# Tuning a nanobody against an ACT domain-containing protein

The starting design is a nanobody lying across the strands and nearby loops of an ACT domain-containing protein from Bacillota. All structures and binding effects here come from model predictions, and experiments might tell a different story.

Target sequence: MVQQLSVFLQNKPGKLAALTRALAEGGIDIRALSIADTTDFGILRLLVSDTAKAKAILDAGNYAAGITGVTVVAVPDVPGGLARVLTLLADGGVDIEYMYSLIGRGEDRAYMVFRVSDEARLLALLEQDGLSTIADAQLGIR

Starting nanobody: QVQLVESGGGLVQPGRSLRLSCAASGYTLKYDDLAWYRQAPGKQRELVASILDNGTTLYADSVKGRFTISRDNGKNTVYLQMNSLKPEDTAVYYCNVILKDYWGQGTQVTVSS

Computed backbone of the complex, before any changes:
């Protein structure tokens, strides 16, 4: 499991910019980012270079933030590569709660973040198909 | 079929407490972010409290310090503990799975002398 920060974000102009500036001032690099907006608030999901330090920065800024375990999968970065993975999960009865991509990637591979209904089943399906999960250290996350 | 069922509403005097429950069937709440909303007569539905799958919470300013949202994934249930109730808390309270169109039918809370 890779550590994701999940952060409540106010639906006001400039709030995301202010949050990202606070992380940058603390030397935090953002490896992946996704935002889900509702009418009343946003949920910001982050993979960062230093999860504990980033959380401390967000806590000091009075953001409501917590840590969620997610799975990072190395997906073949070719036509049909993601579809193959998504089909594998669907056929295996694993629901995807959400997914998003990392910023930057290695040659011929895309790194995808998954939050799923059954992580043990996800890992078993990936192993059967010869697909790998990626650990924090491999992403340069401490 | 997904069903969310709120319970625990009622008529109470100001200053008293209520605990709302919302139990899900046909759907597992564990991986979702959850919310309580309320709607008073003639008003728009408004957010009361939210809880992420990791337990992080957010509260409307009008209820901070008085209401507590919690979840029990083992019981597939989300709760709203409402303390120090005021007449302005009178509303129908709904639970919701955030970013999904799953809503309960609501439970009435009335705070009156």
């Amino acid at each position: 499991m890779v550590q994701q920060l999940s952060v409540f974000l106010q639906n006001k102009p400039g709030k995301l910019a202010a949050l990202t500036r606070a992380l940058a001032e603390g030397g935090i690099d953002i490896r992946a980012l996704s935002i889900a907006d509702t009418t009343d608030f946003g949920i910001l999901r982050l993979l960062v270079s230093d999860t504990a330090k980033a959380k401390a920065i967000l806590d000091a800024g009075n953001y409501a933030a917590g840590i969620t375990g997610v799975t990072v999968v190395a997906v073949p970065d070719v036509p049909g590569g993601l579809a193959r993975v998504l089909t594998l999960l669907a056929d295996g009865g694993v629901d995807i709660e959400y997914m998003y991509s990392l910023i930057g990637r290695g040659e011929d591979r895309a790194y995808m973040v998954f939050r799923v209904s059954d992580e043990a089943r996800l890992l078993a399906l990936l192993e059967q198909d010869g697909l790998s999960t990626i650990a924090d250290a491999q992403l340069g996350i401490r | 079929q997904v069903q969310l069922v709120e319970s625990g509403g009622g008529l109470v005097q100001p200053g008293r407490s209520l605990r709302l429950s919302c139990a899900a069937s046909g759907y597992t709440l564990k991986y979702d972010d959850l919310a309580w909303y309320r709607q008073a007569p003639g008003k728009q539905r408004e957010l009361v409290a939210s809880i992420l799958d990791n337990g992080t919470t957010l509260y409307a300013d009008s209820v901070k310090g008085r209401f507590t949202i919690s979840r029990d994934n083992g019981k597939n249930t989300v709760y709203l503990q409402m303390n120090s109730l005021k007449p302005e808390d009178t509303a129908v309270y709904y639970c919701n799975v955030i970013l999904k169109d799953y809503w309960g039918q609501g439970t009435q809370v009335t705070v009156s002398s």

Numbering runs sequentially along each chain, without an antibody scheme. The binder's CDR2 gathers Leu52, Thr56 and Leu58 around target Phe8, while its framework Leu47 and CDR3 Ile98 meet target Phe41. Binder Asp33, Asp53 and Lys100 form salt bridges with target Arg45, Arg115 and Glu97, respectively. Each step changes the best design so far, the incumbent, and is judged against it.

1. What do Tyr31→Asn in CDR1 and Asn54→Glu in CDR2 do together? Tyr31 rests on target Glu97 and Ser117, while Asn54 touches target Gly66 and Ile67 and hydrogen-bonds to Thr68. Predicted binding is reduced. Asn31 trades a backbone hydrogen bond with target Ser117 for one with Val116, and Glu54 loses the Thr68 bond, a possible source of the cost.

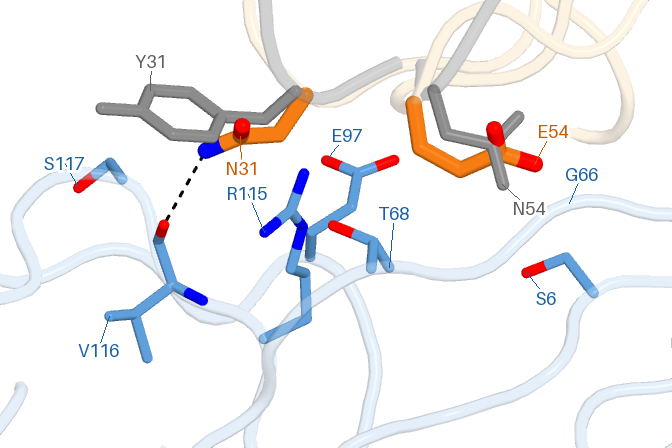
Tyr31→Asn and Asn54→Glu near target Glu97 and Thr68, with old side chains gray, new ones orange and target residues blue. Throughout, dashed lines are the polar contacts of just the one model drawn; some don't hold up in repeat predictions, and the text doesn't count them.

2. What if Leu58→Lys joins that pair, replacing a leucine that touches target Phe8 and Phe41? The trio is predicted to be harmful. Positions 31 and 54 behave as before, and Lys58 keeps only Phe8, plausibly because a charged tip suits this aromatic patch poorly.

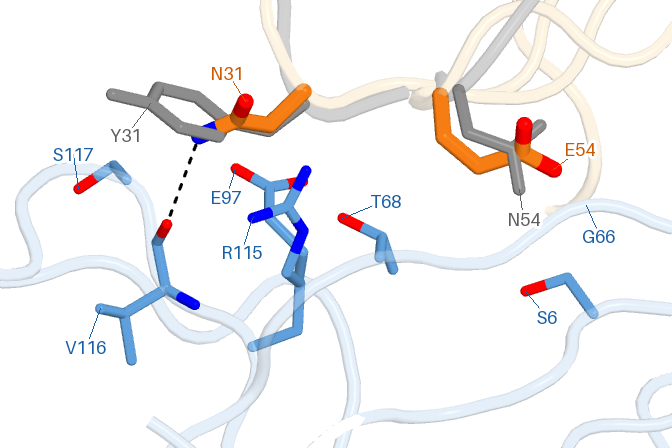
Tyr31→Asn and Asn54→Glu with target Gly66, Thr68, Glu97 and Val116.

3. How does Tyr31→Asn fare alone, beside target Glu97 and Ser117? Predicted binding is essentially unchanged, so the starting design stays. Asn31 hydrogen-bonds to target Arg115 and the backbones of Val116 and Ser117, perhaps offsetting the lost ring. This points toward Glu54 as the liability in step 1.

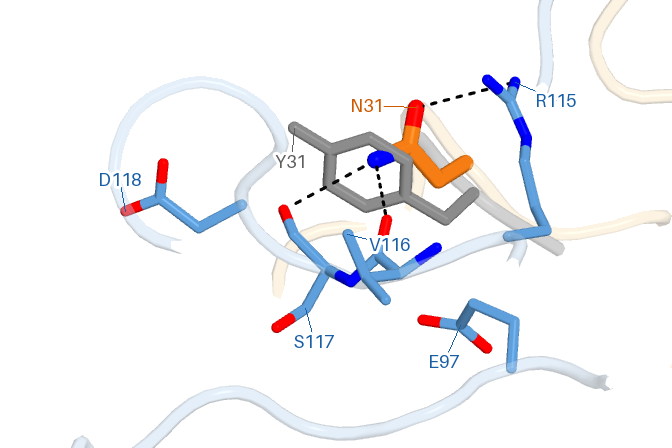
Tyr31→Asn among target Arg115, Val116 and Ser117.

4. Binder Asp32, in CDR1, sits near the similarly charged target Glu97, so what follows from Asp32→Ile? Predicted binding is improved, making this the incumbent. Ile32 lies against Glu97, while binder Tyr31 shifts its contact toward target Arg115. Relief of charge repulsion is the likely benefit.

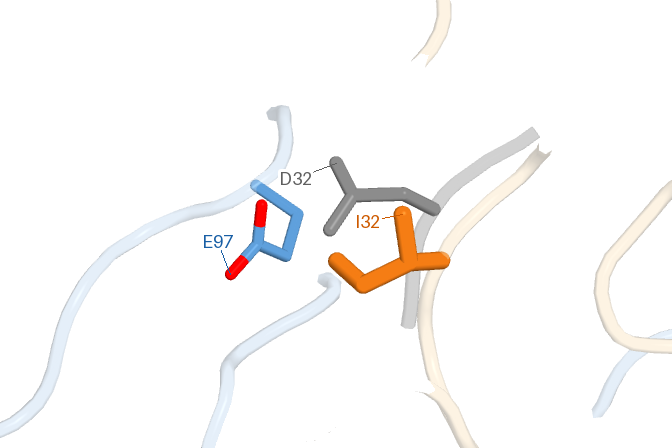
Asp32→Ile beside target Glu97.

5. With Ile32 in place, what comes of Tyr31→Asn and Asn54→Glu? Tyr31 now touches target Arg115 and Ser117, and Asn54 still bonds to target Thr68. The pair is predicted to be helpful and is carried forward. Asn31 bonds to target Arg115 and the Val116 backbone, and Glu54 rests on target Gly66 and Thr68. These contacts hardly explain the reversal from step 1, though removing Asp32 may make another acid tolerable.

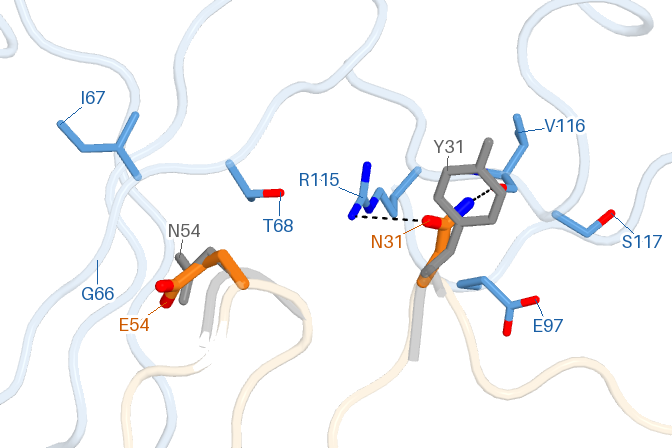
Tyr31→Asn and Asn54→Glu near target Arg115, Val116 and Thr68.

6. What about Thr56→Val, Leu58→Lys and Lys100→Arg together? Thr56 hydrogen-bonds to the target's Ala65 backbone, Leu58 spans target Phe8 and Phe41, and Lys100 in CDR3 pairs with target Glu97. Predicted binding is sharply reduced. Arg100 keeps the salt bridge and adds backbone bonds, but the Ala65 bond and position 58's Phe41 contact disappear, which probably matters more.

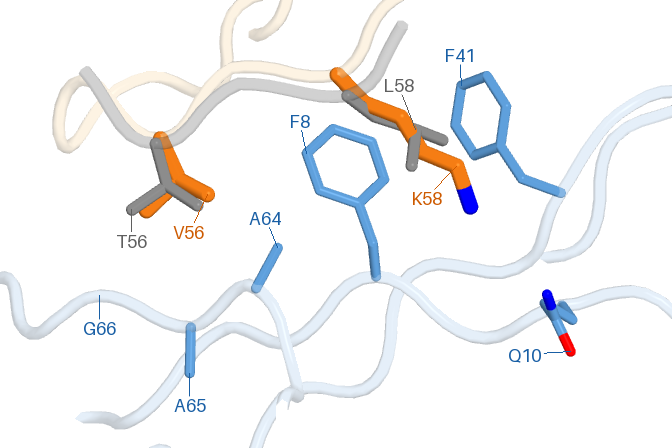
Thr56→Val and Leu58→Lys with target Phe8, Phe41 and Ala65.

7. What does Thr56→Val do by itself, where threonine touches target Phe8, Ala64 and Ala65? It is predicted to be harmful. Valine keeps those neighbours but has no hydroxyl for the Ala65 backbone, and binder Asp53 lets go of target Thr68. The lost hydrogen bonds may go insufficiently compensated in this version of the loop.

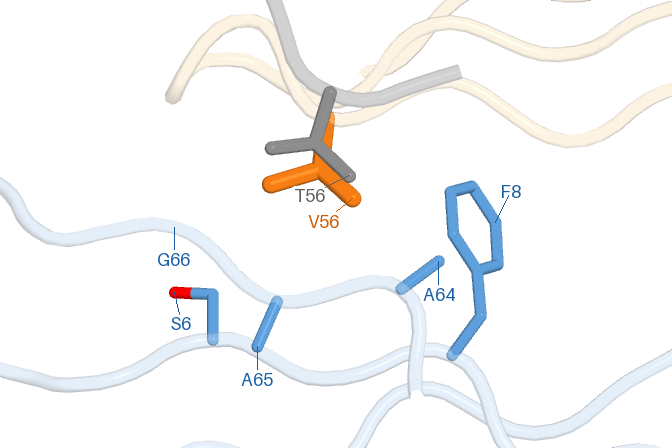
Thr56→Val beside target Phe8, Ala64 and Ala65.

8. And Thr56→Val with Leu58→Lys, replacing two neighbours of target Phe8? Predicted binding is greatly reduced. Val56 again lacks the backbone bond, and Lys58 misses target Phe41. Comparison with step 7 implicates lysine in the extra damage, and the large loss evidently does not require Arg100.

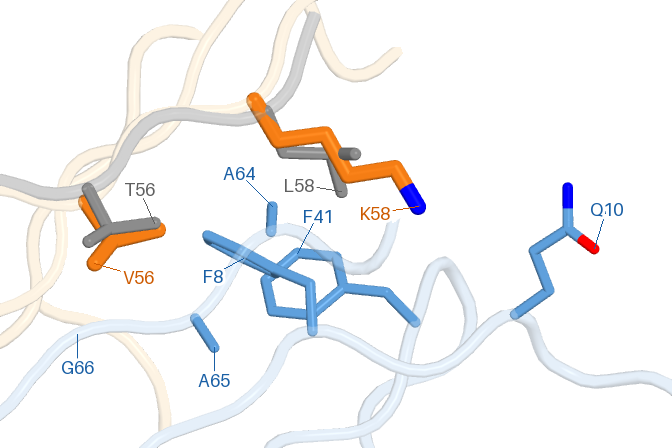
Thr56→Val and Leu58→Lys around target Phe8 and Phe41.

9. How does CDR2 take Leu52→Ile, Gly55→Asn and Thr56→Val? Leu52 touches target Ser6, Phe8 and Ile43, Gly55 has no lasting partner, and Thr56 bonds to target Ala65. Predicted binding is improved, and all three enter the incumbent. Ile52 keeps Phe8 and Ile43, Val56 meets target Phe8, Ala65 and Gly66, and Asn55 remains unengaged. Binder Asp53 gains hydrogen bonds to target Gln4 and Ser6, suggesting that the loop settles differently, though no single change can claim the credit.

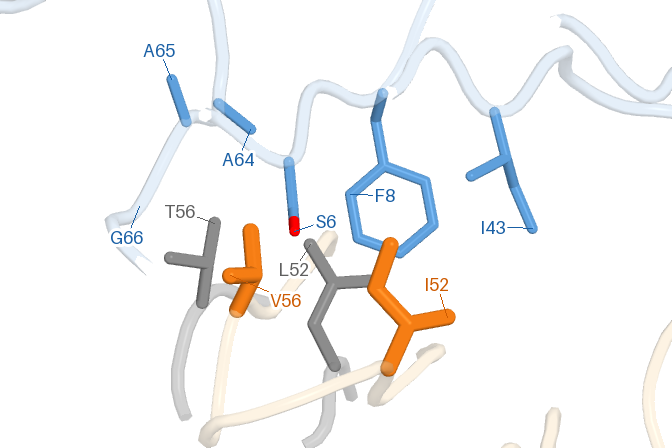
Leu52→Ile and Thr56→Val with target Phe8, Ile43 and Gly66.

10. What happens with Asp53→Tyr? The aspartate hydrogen-bonds to target Gln4, Ser6 and Tyr98 and pairs with Arg45. The change is predicted to be very harmful. The model cannot place this variant reliably, so its contacts are unknown, but a bulky neutral ring presumably cannot replace that polar network.

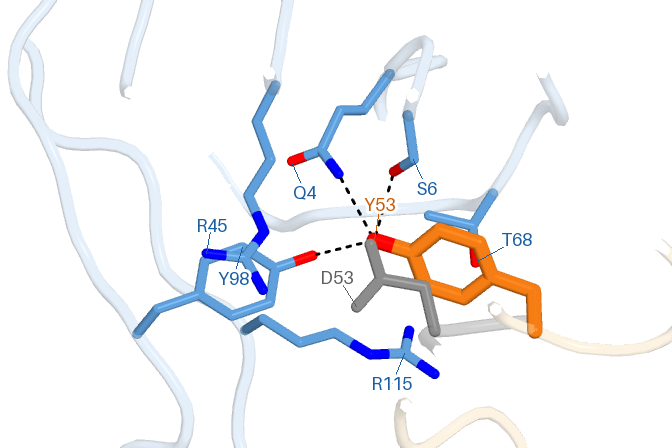
Asp53→Tyr near target Gln4, Ser6, Arg45 and Tyr98.

11. Where do Lys30→Tyr and Val56→Glu lead? Lys30 in CDR1 only grazes target Glu97, Val116 and Ser117, while Val56 sits against target Phe8, Ala65 and Gly66. Predicted binding is strongly reduced. Tyr30 stays peripheral, Glu56 retains only Gly66, and binder Asp53 loses its bond to target Gln4. Charge beside Phe8 is the likelier cause, although neither change is tested alone.

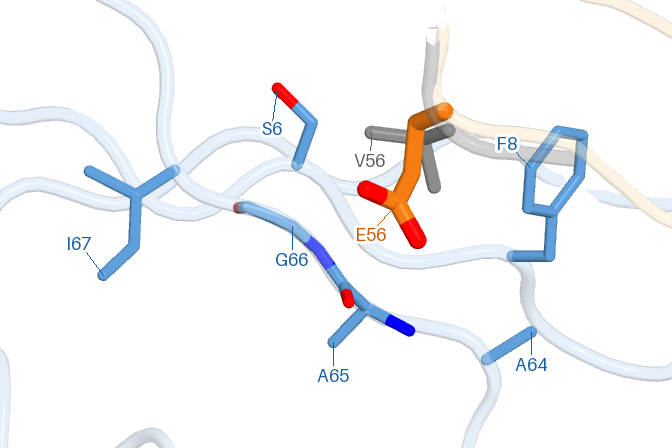
Val56→Glu beside target Phe8, Ala65 and Gly66.

12. What does Leu58→Tyr bring to the contact with target Phe8 and Phe41? It reduces predicted binding. Tyr58 keeps Phe8 and hydrogen-bonds to target Gln10 but leaves Phe41, and binder Ser50 loses both phenylalanines. The larger ring seems to disturb the local fit.

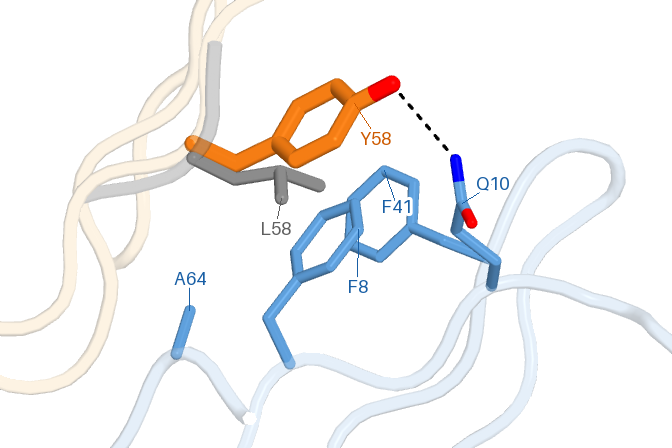
Leu58→Tyr with target Phe8, Gln10 and Phe41.

13. How does Asp53→Trp fare among the aspartate's partners, target Gln4, Ser6, Arg45 and Tyr98? Predicted binding is severely reduced. Trp53 lies against target Glu97 and Arg115 instead, and this packing apparently cannot repay the missing hydrogen bonds and salt bridge.

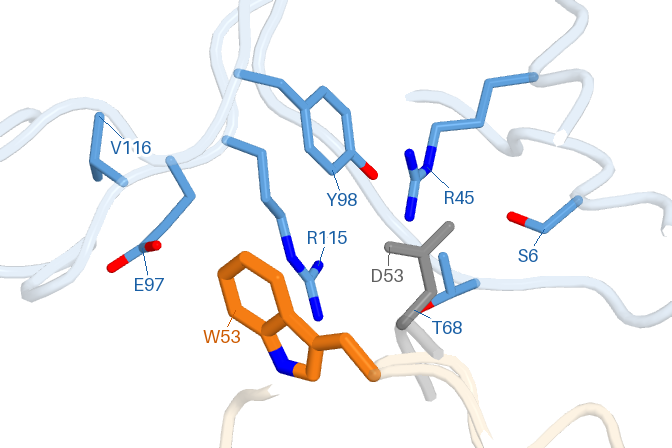
Asp53→Trp near target Arg45, Glu97 and Arg115.

14. Asn31 hydrogen-bonds to target Arg115, so what does the reversion Asn31→Tyr do? It is predicted to be harmless, with no clear gain, and the incumbent keeps asparagine. Tyr31 contacts target Glu97, Arg115 and Ser117, suggesting that packing and hydrogen bonding serve about equally here.

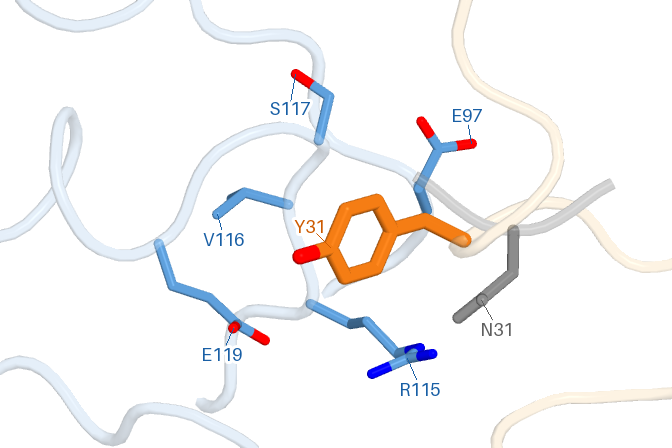
Asn31→Tyr among target Glu97, Arg115 and Ser117.

15. What results from Asp53→Phe with Leu58→Ile, replacing partners of target Arg45 and Phe41, respectively? The pair is predicted to be highly harmful. The binder shifts, with Phe53 meeting the area around target Phe8 and Ile58 touching target Phe8 and Ala64. Binder Asp33 and Tyr37 lose their bonds to target Arg45 and Asp40, so the new packing appears to cost established anchors.

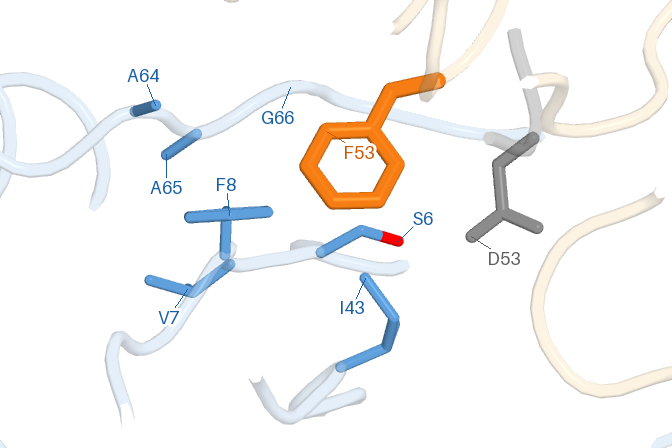
Asp53→Phe with target Ser6, Phe8 and Ile43.

16. What of Asp33→Thr, Ile51→Val and Asp53→Ile? Both aspartates pair with target Arg45, while Ile51 makes no persistent target contact. Predicted binding is reduced by a wide margin. Thr33 touches target Phe41, Ile53 touches target Glu97, and Val51 stays uninvolved. Losing both salt bridges probably hurts, though the individual effects cannot be separated.

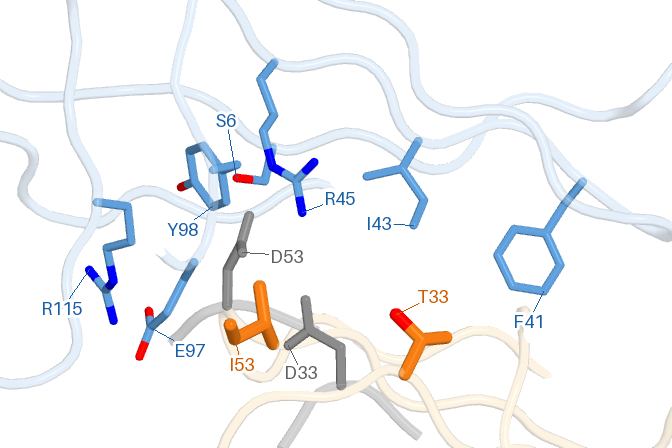
Asp33→Thr and Asp53→Ile near target Phe41, Arg45 and Glu97.

17. What does Asp53→Glu do to the network with target Gln4, Ser6, Arg45 and Tyr98? Predicted binding is reduced. Glu53 keeps most partners and adds a salt bridge to target Arg115, but loses Gln4. Retaining the charge seems to limit the damage, while the extra length may fit less well.

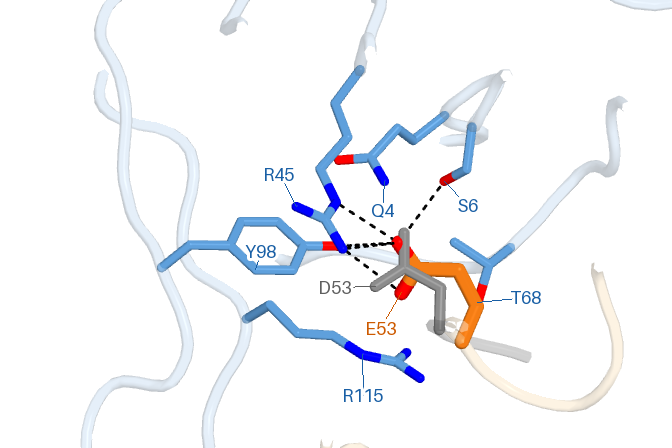
Asp53→Glu among target Gln4, Arg45, Tyr98 and Arg115.

The best design is the incumbent from step 9, carrying Tyr31→Asn, Asp32→Ile, Leu52→Ile, Asn54→Glu, Gly55→Asn and Thr56→Val. Its predicted binding is greatly improved over the start, and its interface is modelled with confidence.

Final nanobody: QVQLVESGGGLVQPGRSLRLSCAASGYTLKNIDLAWYRQAPGKQRELVASIIDENVTLYADSVKGRFTISRDNGKNTVYLQMNSLKPEDTAVYYCNVILKDYWGQGTQVTVSS

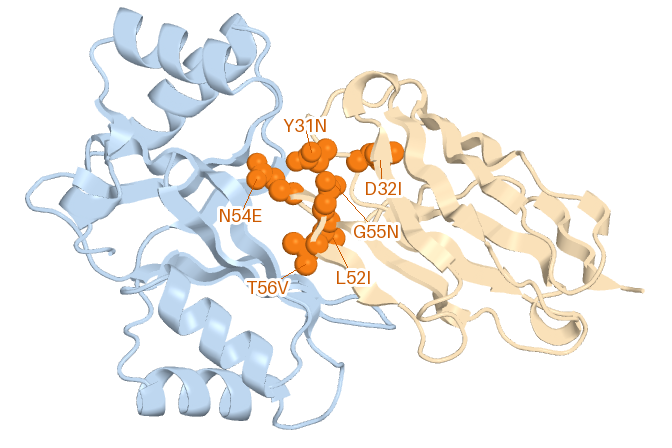
The final complex, with the target pale blue, the binder pale orange and side chains that differ from the start as orange spheres.

For this target, the predictions favor a short acid at binder position 53, bonding to target Gln4, Ser6 and Tyr98 and sharing Arg45 with binder Asp33. Beside it, they favor modestly sized nonpolar side chains: binder Ile52, Val56 and Leu58 cover target Phe8, while binder Leu47, Leu58 and Ile98 cover target Phe41. Near target Glu97, binder position 32 does better with isoleucine than aspartate, and position 31 accepts asparagine or tyrosine.

The predictions argue against replacing binder Asp53, putting charge at 56 or 58, or enlarging 58 to tyrosine. Binder Val56 and Glu54, which ends up paired with target Arg115, appear in improved designs only in particular combinations, so each is best judged together with its neighbours.